Designing a minibinder against a Kribbella esterase

A tryptophan stands out at this site, its broad indole ring carried on a helix right after another tryptophan. It belongs to our target, a lysophospholipase L1-like esterase from Kribbella, whose sequence here may cover only one domain. Every structure and outcome that follows comes from a computer prediction, and none has been tested experimentally.

The target: MKHARILATAATAVALFVGTSVPAQADFGSGTLGNWQAMSHGIVGSWSTADVGVVGDSITTRCYRSLGTLVARQGETLAVNYWSGRPTAPTVDWILAQPRLPRVLVVQSGSNDIFDPRPVSAQVARLKARLPAGTILLWVDVQVSRTRYPAAVQLADQRNSMWVNNQLRENLPKAQIIPWSWWLASNPGRIGYYLQDGVHPWTVAGSGHGDGCAFWAVVMMTVVGPAIQ

The starting design, an 81-residue minibinder: MKYFEYIQKFFDAENPEEKLKVLEEIIDKESPKTARTIILLILFLYDDKKADELLKALRSKKLTKEEKKEKVKKIFEKIKS

Folding the sequences together gives this model.
Amino acid sequence: MKHARILATAATAVALFVGTSVPAQADFGSGTLGNWQAMSHGIVGSWSTADVGVVGDSITTRCYRSLGTLVARQGETLAVNYWSGRPTAPTVDWILAQPRLPRVLVVQSGSNDIFDPRPVSAQVARLKARLPAGTILLWVDVQVSRTRYPAAVQLADQRNSMWVNNQLRENLPKAQIIPWSWWLASNPGRIGYYLQDGVHPWTVAGSGHGDGCAFWAVVMMTVVGPAIQ
Amino acid sequence: MKYFEYIQKFFDAENPEEKLKVLEEIIDKESPKTARTIILLILFLYDDKKADELLKALRSKKLTKEEKKEKVKKIFEKIKS
Repeated sequence: MKHARILATAATAVALFVGTSVPAQADFGSGTLGNWQAMSHGIVGSWSTADVGVVGDSITTRCYRSLGTLVARQGETLAVNYWSGRPTAPTVDWILAQPRLPRVLVVQSGSNDIFDPRPVSAQVARLKARLPAGTILLWVDVQVSRTRYPAAVQLADQRNSMWVNNQLRENLPKAQIIPWSWWLASNPGRIGYYLQDGVHPWTVAGSGHGDGCAFWAVVMMTVVGPAIQ
Repeated sequence: MKYFEYIQKFFDAENPEEKLKVLEEIIDKESPKTARTIILLILFLYDDKKADELLKALRSKKLTKEEKKEKVKKIFEKIKS
């Protein structure tokens, strides 16, 4: 038995280099993951001493200050790692690389897995298996429907968000899931009122919209508040 | 659960009088710490400028539930104007 790939040495070499071009990646209707490594990222607060830690993507990048206000008003401290565009696998890698974690750990990840949701369940399971005993794991679920794209992409974003959220529910009890998507969907127009582009909360209130980061912080605290006591 | 239910009830209430009833219910039914926390979350969204004044009233160990409800009513009425 022989393959034409092997026998076409020059064309195979050209095809192999062309085959390494990434446009052949799976596309579940939301497009492809961008170069998230180059995007905004940072660490705020002390992971070794904070009462609660949040690891997240661009939503956390935008909104961690609003959450910090509410955490501080309860007399507690917040540590944050944010990295815009980061999908869940490298988010879990970052968490597991830390020598110490806060007792309450919140993961805000999955919005950047809409491009390929398949790995999410394995990453949640990997994190659960490796967290220190006594760590309270909370996970924010996902709402993505990017309004600047055609309707077909927006529908794919919604479907892929649900796929991520189903994987969260398969791996975590309801009490450990922060129901961000449900809060947004439970009232007509709330998504449009709080999210500027179907993903990212508004950072301030304005004409015709609310302070989406304030809303996000409140939703977070409905689960985080009881967890940090 | 409880936090979620109260916050949603407040924002779903159709008018200021029904919203105030939700704040009063929280004070009546919940421990002082839980009531304070839930009401601060509500005000963070609704009118954050009054949150510090209300926090002081709700932190008081000397005020009764009825006195706390009266202070909340007065502060809330300033917000809705």

That tryptophan is W183, and its neighbour is W182. The site also includes a helical stretch of the target from A214 to P226, and another bearing S66, T69, L70 and R73. The binder meets it with Y3, F4 and I7 from its first helix and L41, F44 and L45 from its third, while its loop residue D48 forms a salt bridge with the target's R73. Each candidate makes one or more swaps in the current lead, the best design so far, and is compared with it. We begin with the starting design as the lead.

1. What happens when I7N puts a polar side chain into the binder's first helix? Predicted binding is greatly reduced. I7 lies against the target's W183 and V218, and with asparagine there the binder can no longer be placed reliably. An amide needs hydrogen-bond partners, so it is probably a poor substitute between an indole face and a valine. The lead keeps I7.

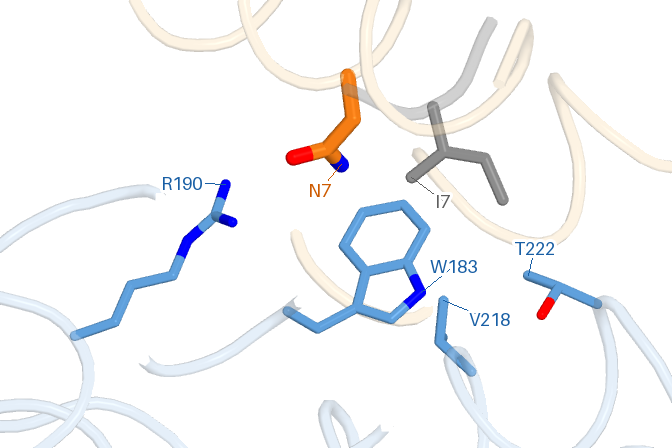
I7N beside the target's W183, R190, V218 and T222, with the old side chain in gray, the new one in orange and target residues in blue. Only one of the repeated predictions is pictured each time, with dashes for its possible hydrogen bonds; the text follows the consensus of the predictions, so the two can differ.

2. Does it matter which positive side chain the third helix carries, as in K33R? Predicted binding is essentially unchanged. The lysine only grazes the target's Q229, whereas arginine rests against it and forms a salt bridge with the target's E76. Elsewhere, the binder's M1 reaches the target's W182, and F44 loses touch with the target's S66. A new salt bridge does not guarantee a gain, and the swap is not kept.

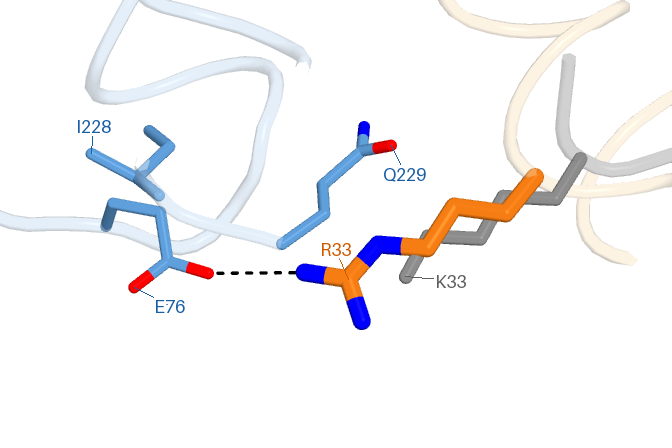
K33R with the target's E76, I228 and Q229.

3. How does a larger hydrophobic residue fare, with L45W in the third helix? The modelled interface deteriorates sharply. Leucine fits against the target's A214, F215 and V218, but the tryptophan candidate finds no dependable position on the target. Its rigid double ring is probably too bulky for that space, so L45 stays.

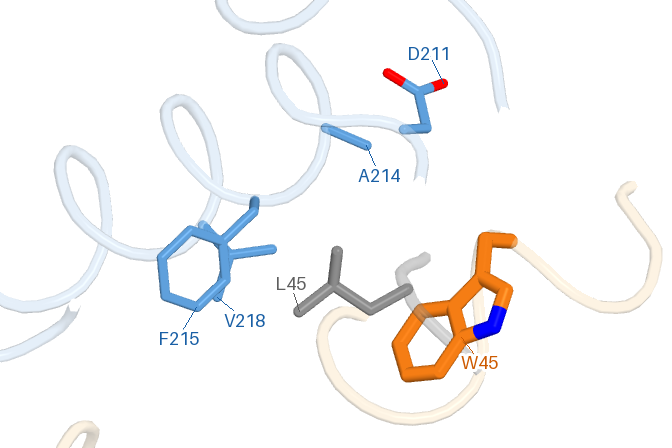
L45W, laid onto the earlier design's pose, with the target's D211, A214, F215 and V218.

4. And what about F44A, which trims the neighbouring ring to a methyl group? This is predicted to impair binding severely. F44 spans two target helices, touching S66, T69 and L70 on one and A214 on the other. With alanine, which presumably cannot cover that distance, the arrangement of the complex becomes uncertain. The lead retains its phenylalanine.

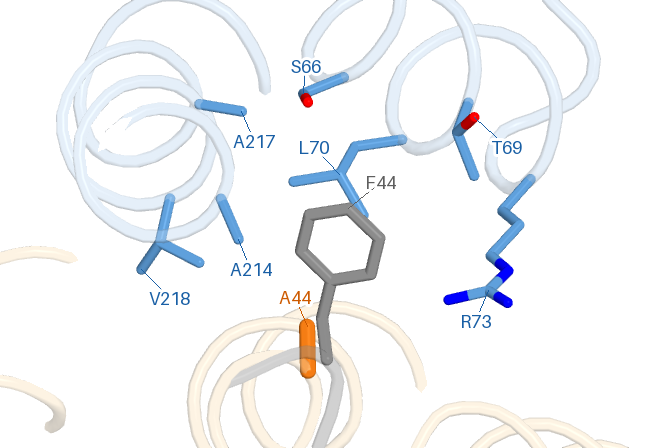
F44A among the target's S66, T69, L70, R73 and A214.

5. What is the effect of Y3F, the removal of one hydroxyl from the first helix? Predicted affinity decreases steeply. Y3 leans on the target's T222 and P226, and the phenylalanine version yields no trustworthy complex. The tyrosine shows no hydrogen bond to the target, so its contacts do not explain why the hydroxyl should matter so much. Y3 remains.

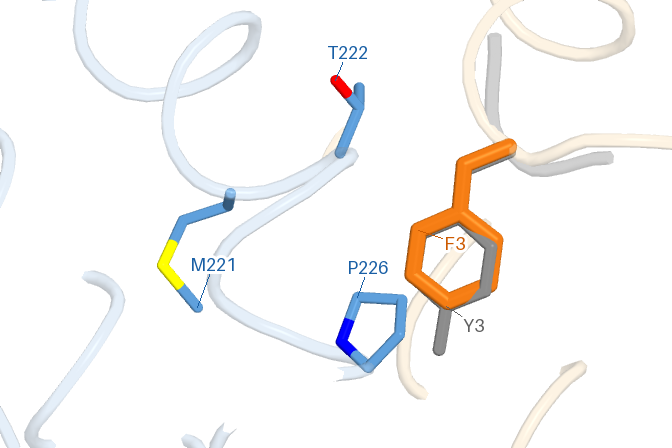
Y3F, superimposed on the earlier design's pose, with the target's M221, T222 and P226.

6. Where do we land with F44Q together with R59W in the fourth helix? The pair is expected to hurt badly. F44 gives up the ring that meets the target's L70 and A214, R59 had only brushed the target's R73, and the binder now has no well-defined placement. Given the F44A result, the lost ring is the likelier cause, but the two effects cannot be separated. Neither swap is kept.

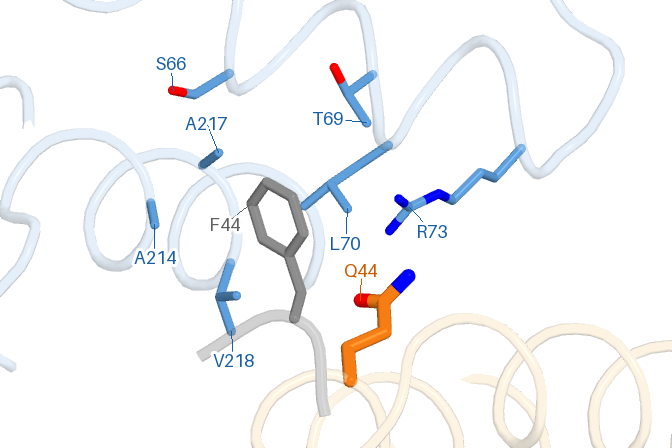
F44Q with the target's S66, T69, L70, R73 and A214.

7. What follows if K33E reverses the charge at the binder's position 33? Predicted binding is reduced. The lysine's light touch on the target's Q229 disappears, and glutamate makes no lasting contact. Since arginine here could reach the target's E76, a negative charge may be repelled by that acid. The lead holds on to K33.

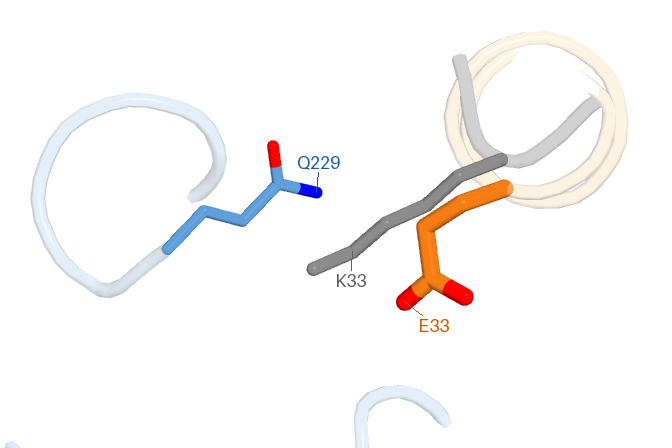
K33E near the target's Q229.

8. What does L45G do, removing that side chain altogether? It is predicted to impair binding heavily. Nothing is left to fill the space by the target's A214, F215 and V218, and the model cannot settle on a complex. Glycine may also loosen the binder's helix. Taken with L45W, this suggests a need for a medium-sized side chain, and leucine stays.

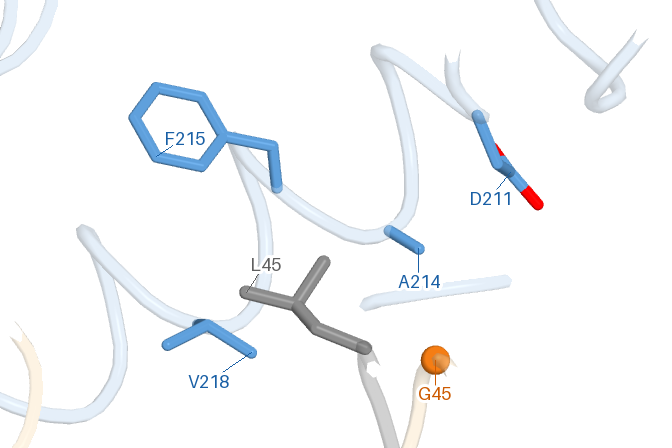
L45G, overlaid on the earlier design's pose, with the target's D211, A214, F215 and V218.

9. How do M1N at the binder's tip and Q8M in its first helix work together? Predicted binding is improved. M1 had no stable contact, while N1 forms a hydrogen bond to the backbone of the target's T222. Q8 only skimmed the target's W182, W183 and S186, while M8 settles against the target's W183 and R190. Methionine's flexible, nonpolar chain suits an indole face, though either swap or both could be responsible. This candidate becomes the current lead.

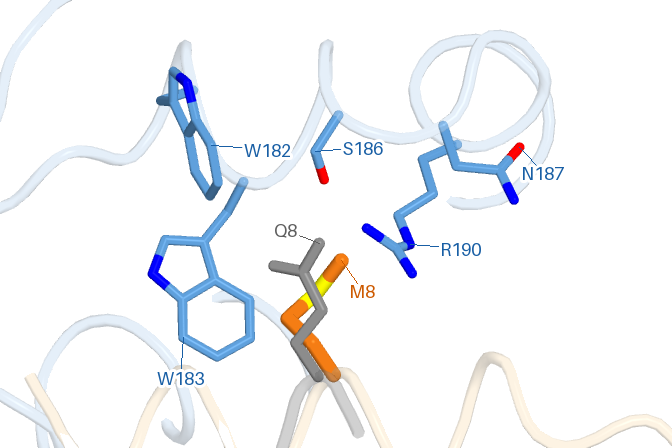
Q8M with the target's W182, W183, S186, N187 and R190.

10. What if N1M restores the original first residue while L45G is applied again? Predicted affinity decreases drastically. In the lead, N1 bonds to the target's T222 backbone and L45 meets the target's Y194, A214 and F215; the candidate has no reliable docking position. L45G alone did as much damage earlier, so we learn little about position 1. Both swaps are dropped.

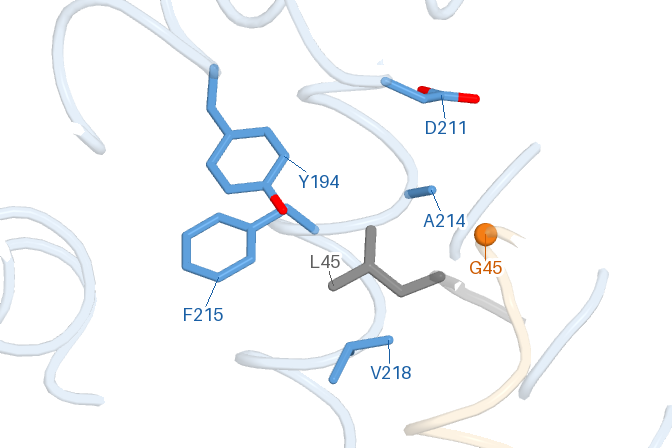
L45G, placed on the earlier design's pose, with the target's Y194, A214, F215 and V218.

11. How does K33R behave in a lead that carries N1 and M8? Predicted binding stays about level. Arginine turns the lysine's glancing contact with the target's Q229 into a hydrogen bond. At the edge of the site, where water competes for polar groups, such a bond may be worth little. The lysine stays.

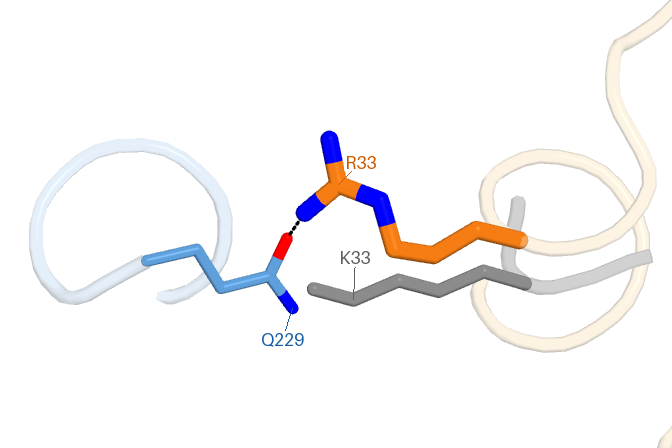
K33R beside the target's Q229.

12. And how does F44A behave in that same lead? The modelled interface deteriorates dramatically. The ring's contacts with the target's S66, T69, L70 and A214 are at stake again, and without it the binder's placement is doubtful. N1 and M8 evidently cannot make up for it, so F44 is retained.

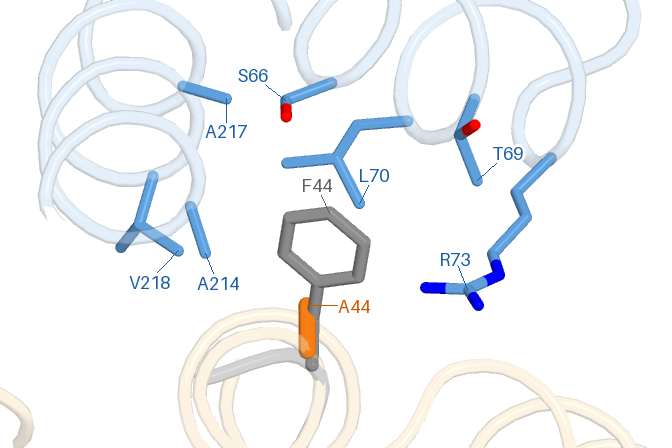
F44A with the target's S66, T69, L70, A214 and V218.

13. What comes of I7F, an aromatic ring in the first helix? Predicted affinity hardly moves. In this lead I7 touches the target's W183, and phenylalanine reaches the target's V218 as well. Meanwhile K33 gains a hydrogen bond to the target's Q229, and F44 slips away from the target's S66. Set beside I7N, this suggests that nonpolar character matters more here than exact shape. The lead continues with isoleucine.

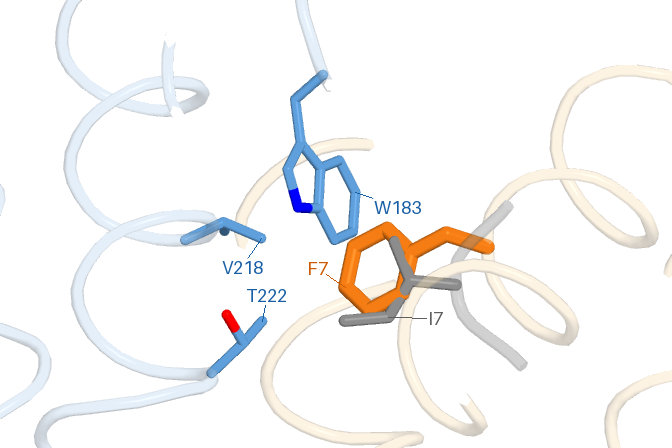
I7F with the target's W183, V218 and T222.

14. What should we expect from A57V, in the binder's fourth helix? Predicted affinity increases. Neither alanine nor valine makes a persistent contact with the target, so the contacts offer no explanation. The larger side chain might alter packing within the binder, but that is conjecture. The current lead now carries N1, M8 and V57.

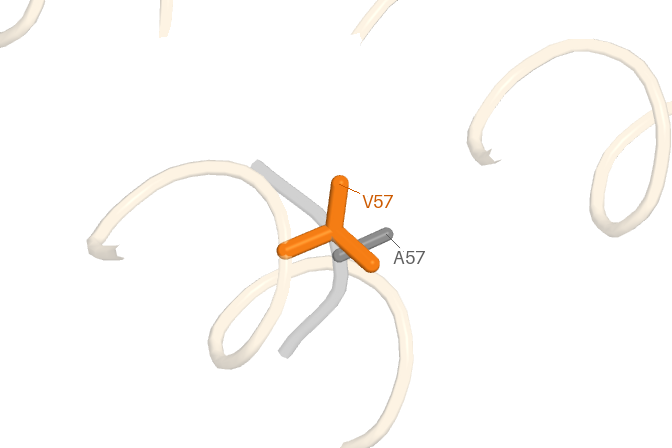
A57V, with no target residue close enough to be drawn.

15. What changes when F4L replaces a ring in the first helix with a branched chain? Predicted binding is much the same. Leucine lies against the target's W182 and W183, just as phenylalanine does. N1's bond to the target's T222 backbone, absent in this lead, reappears, while L41 loses contact with the target's V218. The tryptophans apparently do not require an aromatic partner, but the swap is not adopted.

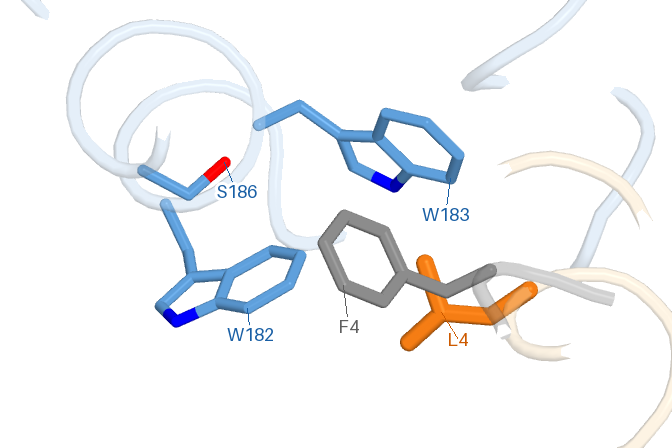
F4L with the target's W182, W183 and S186.

16. What do K33R and F44A do in combination? They are expected to hurt a great deal. Here K33 rests on the target's Q229 and hydrogen-bonds to it, whereas R33 only grazes it. F44's close fit with the target's S66, T69, L70, A214 and V218 gives way to faint alanine contacts with L70, R73, A214 and V218, although N1 regains its backbone bond. The earlier single swaps point to F44A as the main cause. Neither is carried forward.

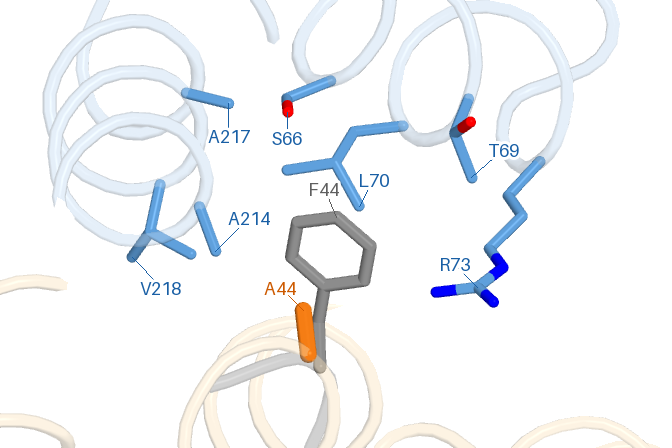
F44A amid the target's S66, T69, L70, R73, A214 and V218.

17. What happens when F4R brings a positive charge into the first helix? The modelled interface improves. Like phenylalanine, arginine lies against the target's W182 and W183, and its flat guanidinium group may add a cation–π attraction that neither phenylalanine nor leucine offers. N1 also recovers its bond to the target's T222 backbone, and the binder's T37 meets the target's Q74, so the gain may not be entirely local. This candidate becomes the current lead.

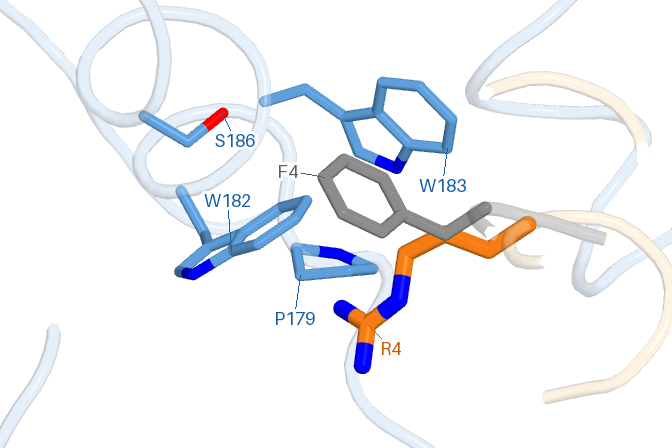
F4R with the target's P179, W182, W183 and S186.

That lead is the best design overall, carrying M1N, F4R, Q8M and A57V. Its predicted binding is greatly improved over the start, and its interface is modelled with confidence.

The final design: NKYREYIMKFFDAENPEEKLKVLEEIIDKESPKTARTIILLILFLYDDKKADELLKVLRSKKLTKEEKKEKVKKIFEKIKS

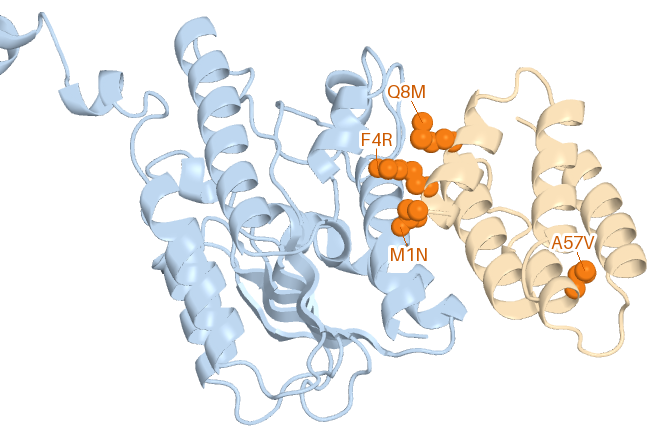
The whole final complex, with the target in pale blue, the binder in pale orange and the side chains that differ from the start as orange spheres.

So what does this target want from a binder? The predictions favor a nonpolar core on the third helix, with phenylalanine at 44 spanning the target's L70 and A214, and leucine at 45 against A214 and F215. On the first helix they favor tyrosine at 3 over the target's T222 and P226, and isoleucine or phenylalanine at 7 against W183. At position 4, facing the tryptophan pair, arginine does best, though phenylalanine and leucine both serve.

Asparagine at 1 and methionine at 8 are favored as a pair, and valine at 57 for reasons the contacts leave open. Position 33, near the target's Q229, takes lysine or arginine about equally. The binder's L41, against the target's L70 and M221, and its D48, paired with the target's R73, appear in both the first and final interfaces but were never varied. The predictions argue against giving up the ring at 44, and against glycine or tryptophan at 45, asparagine at 7, phenylalanine at 3 and glutamate at 33.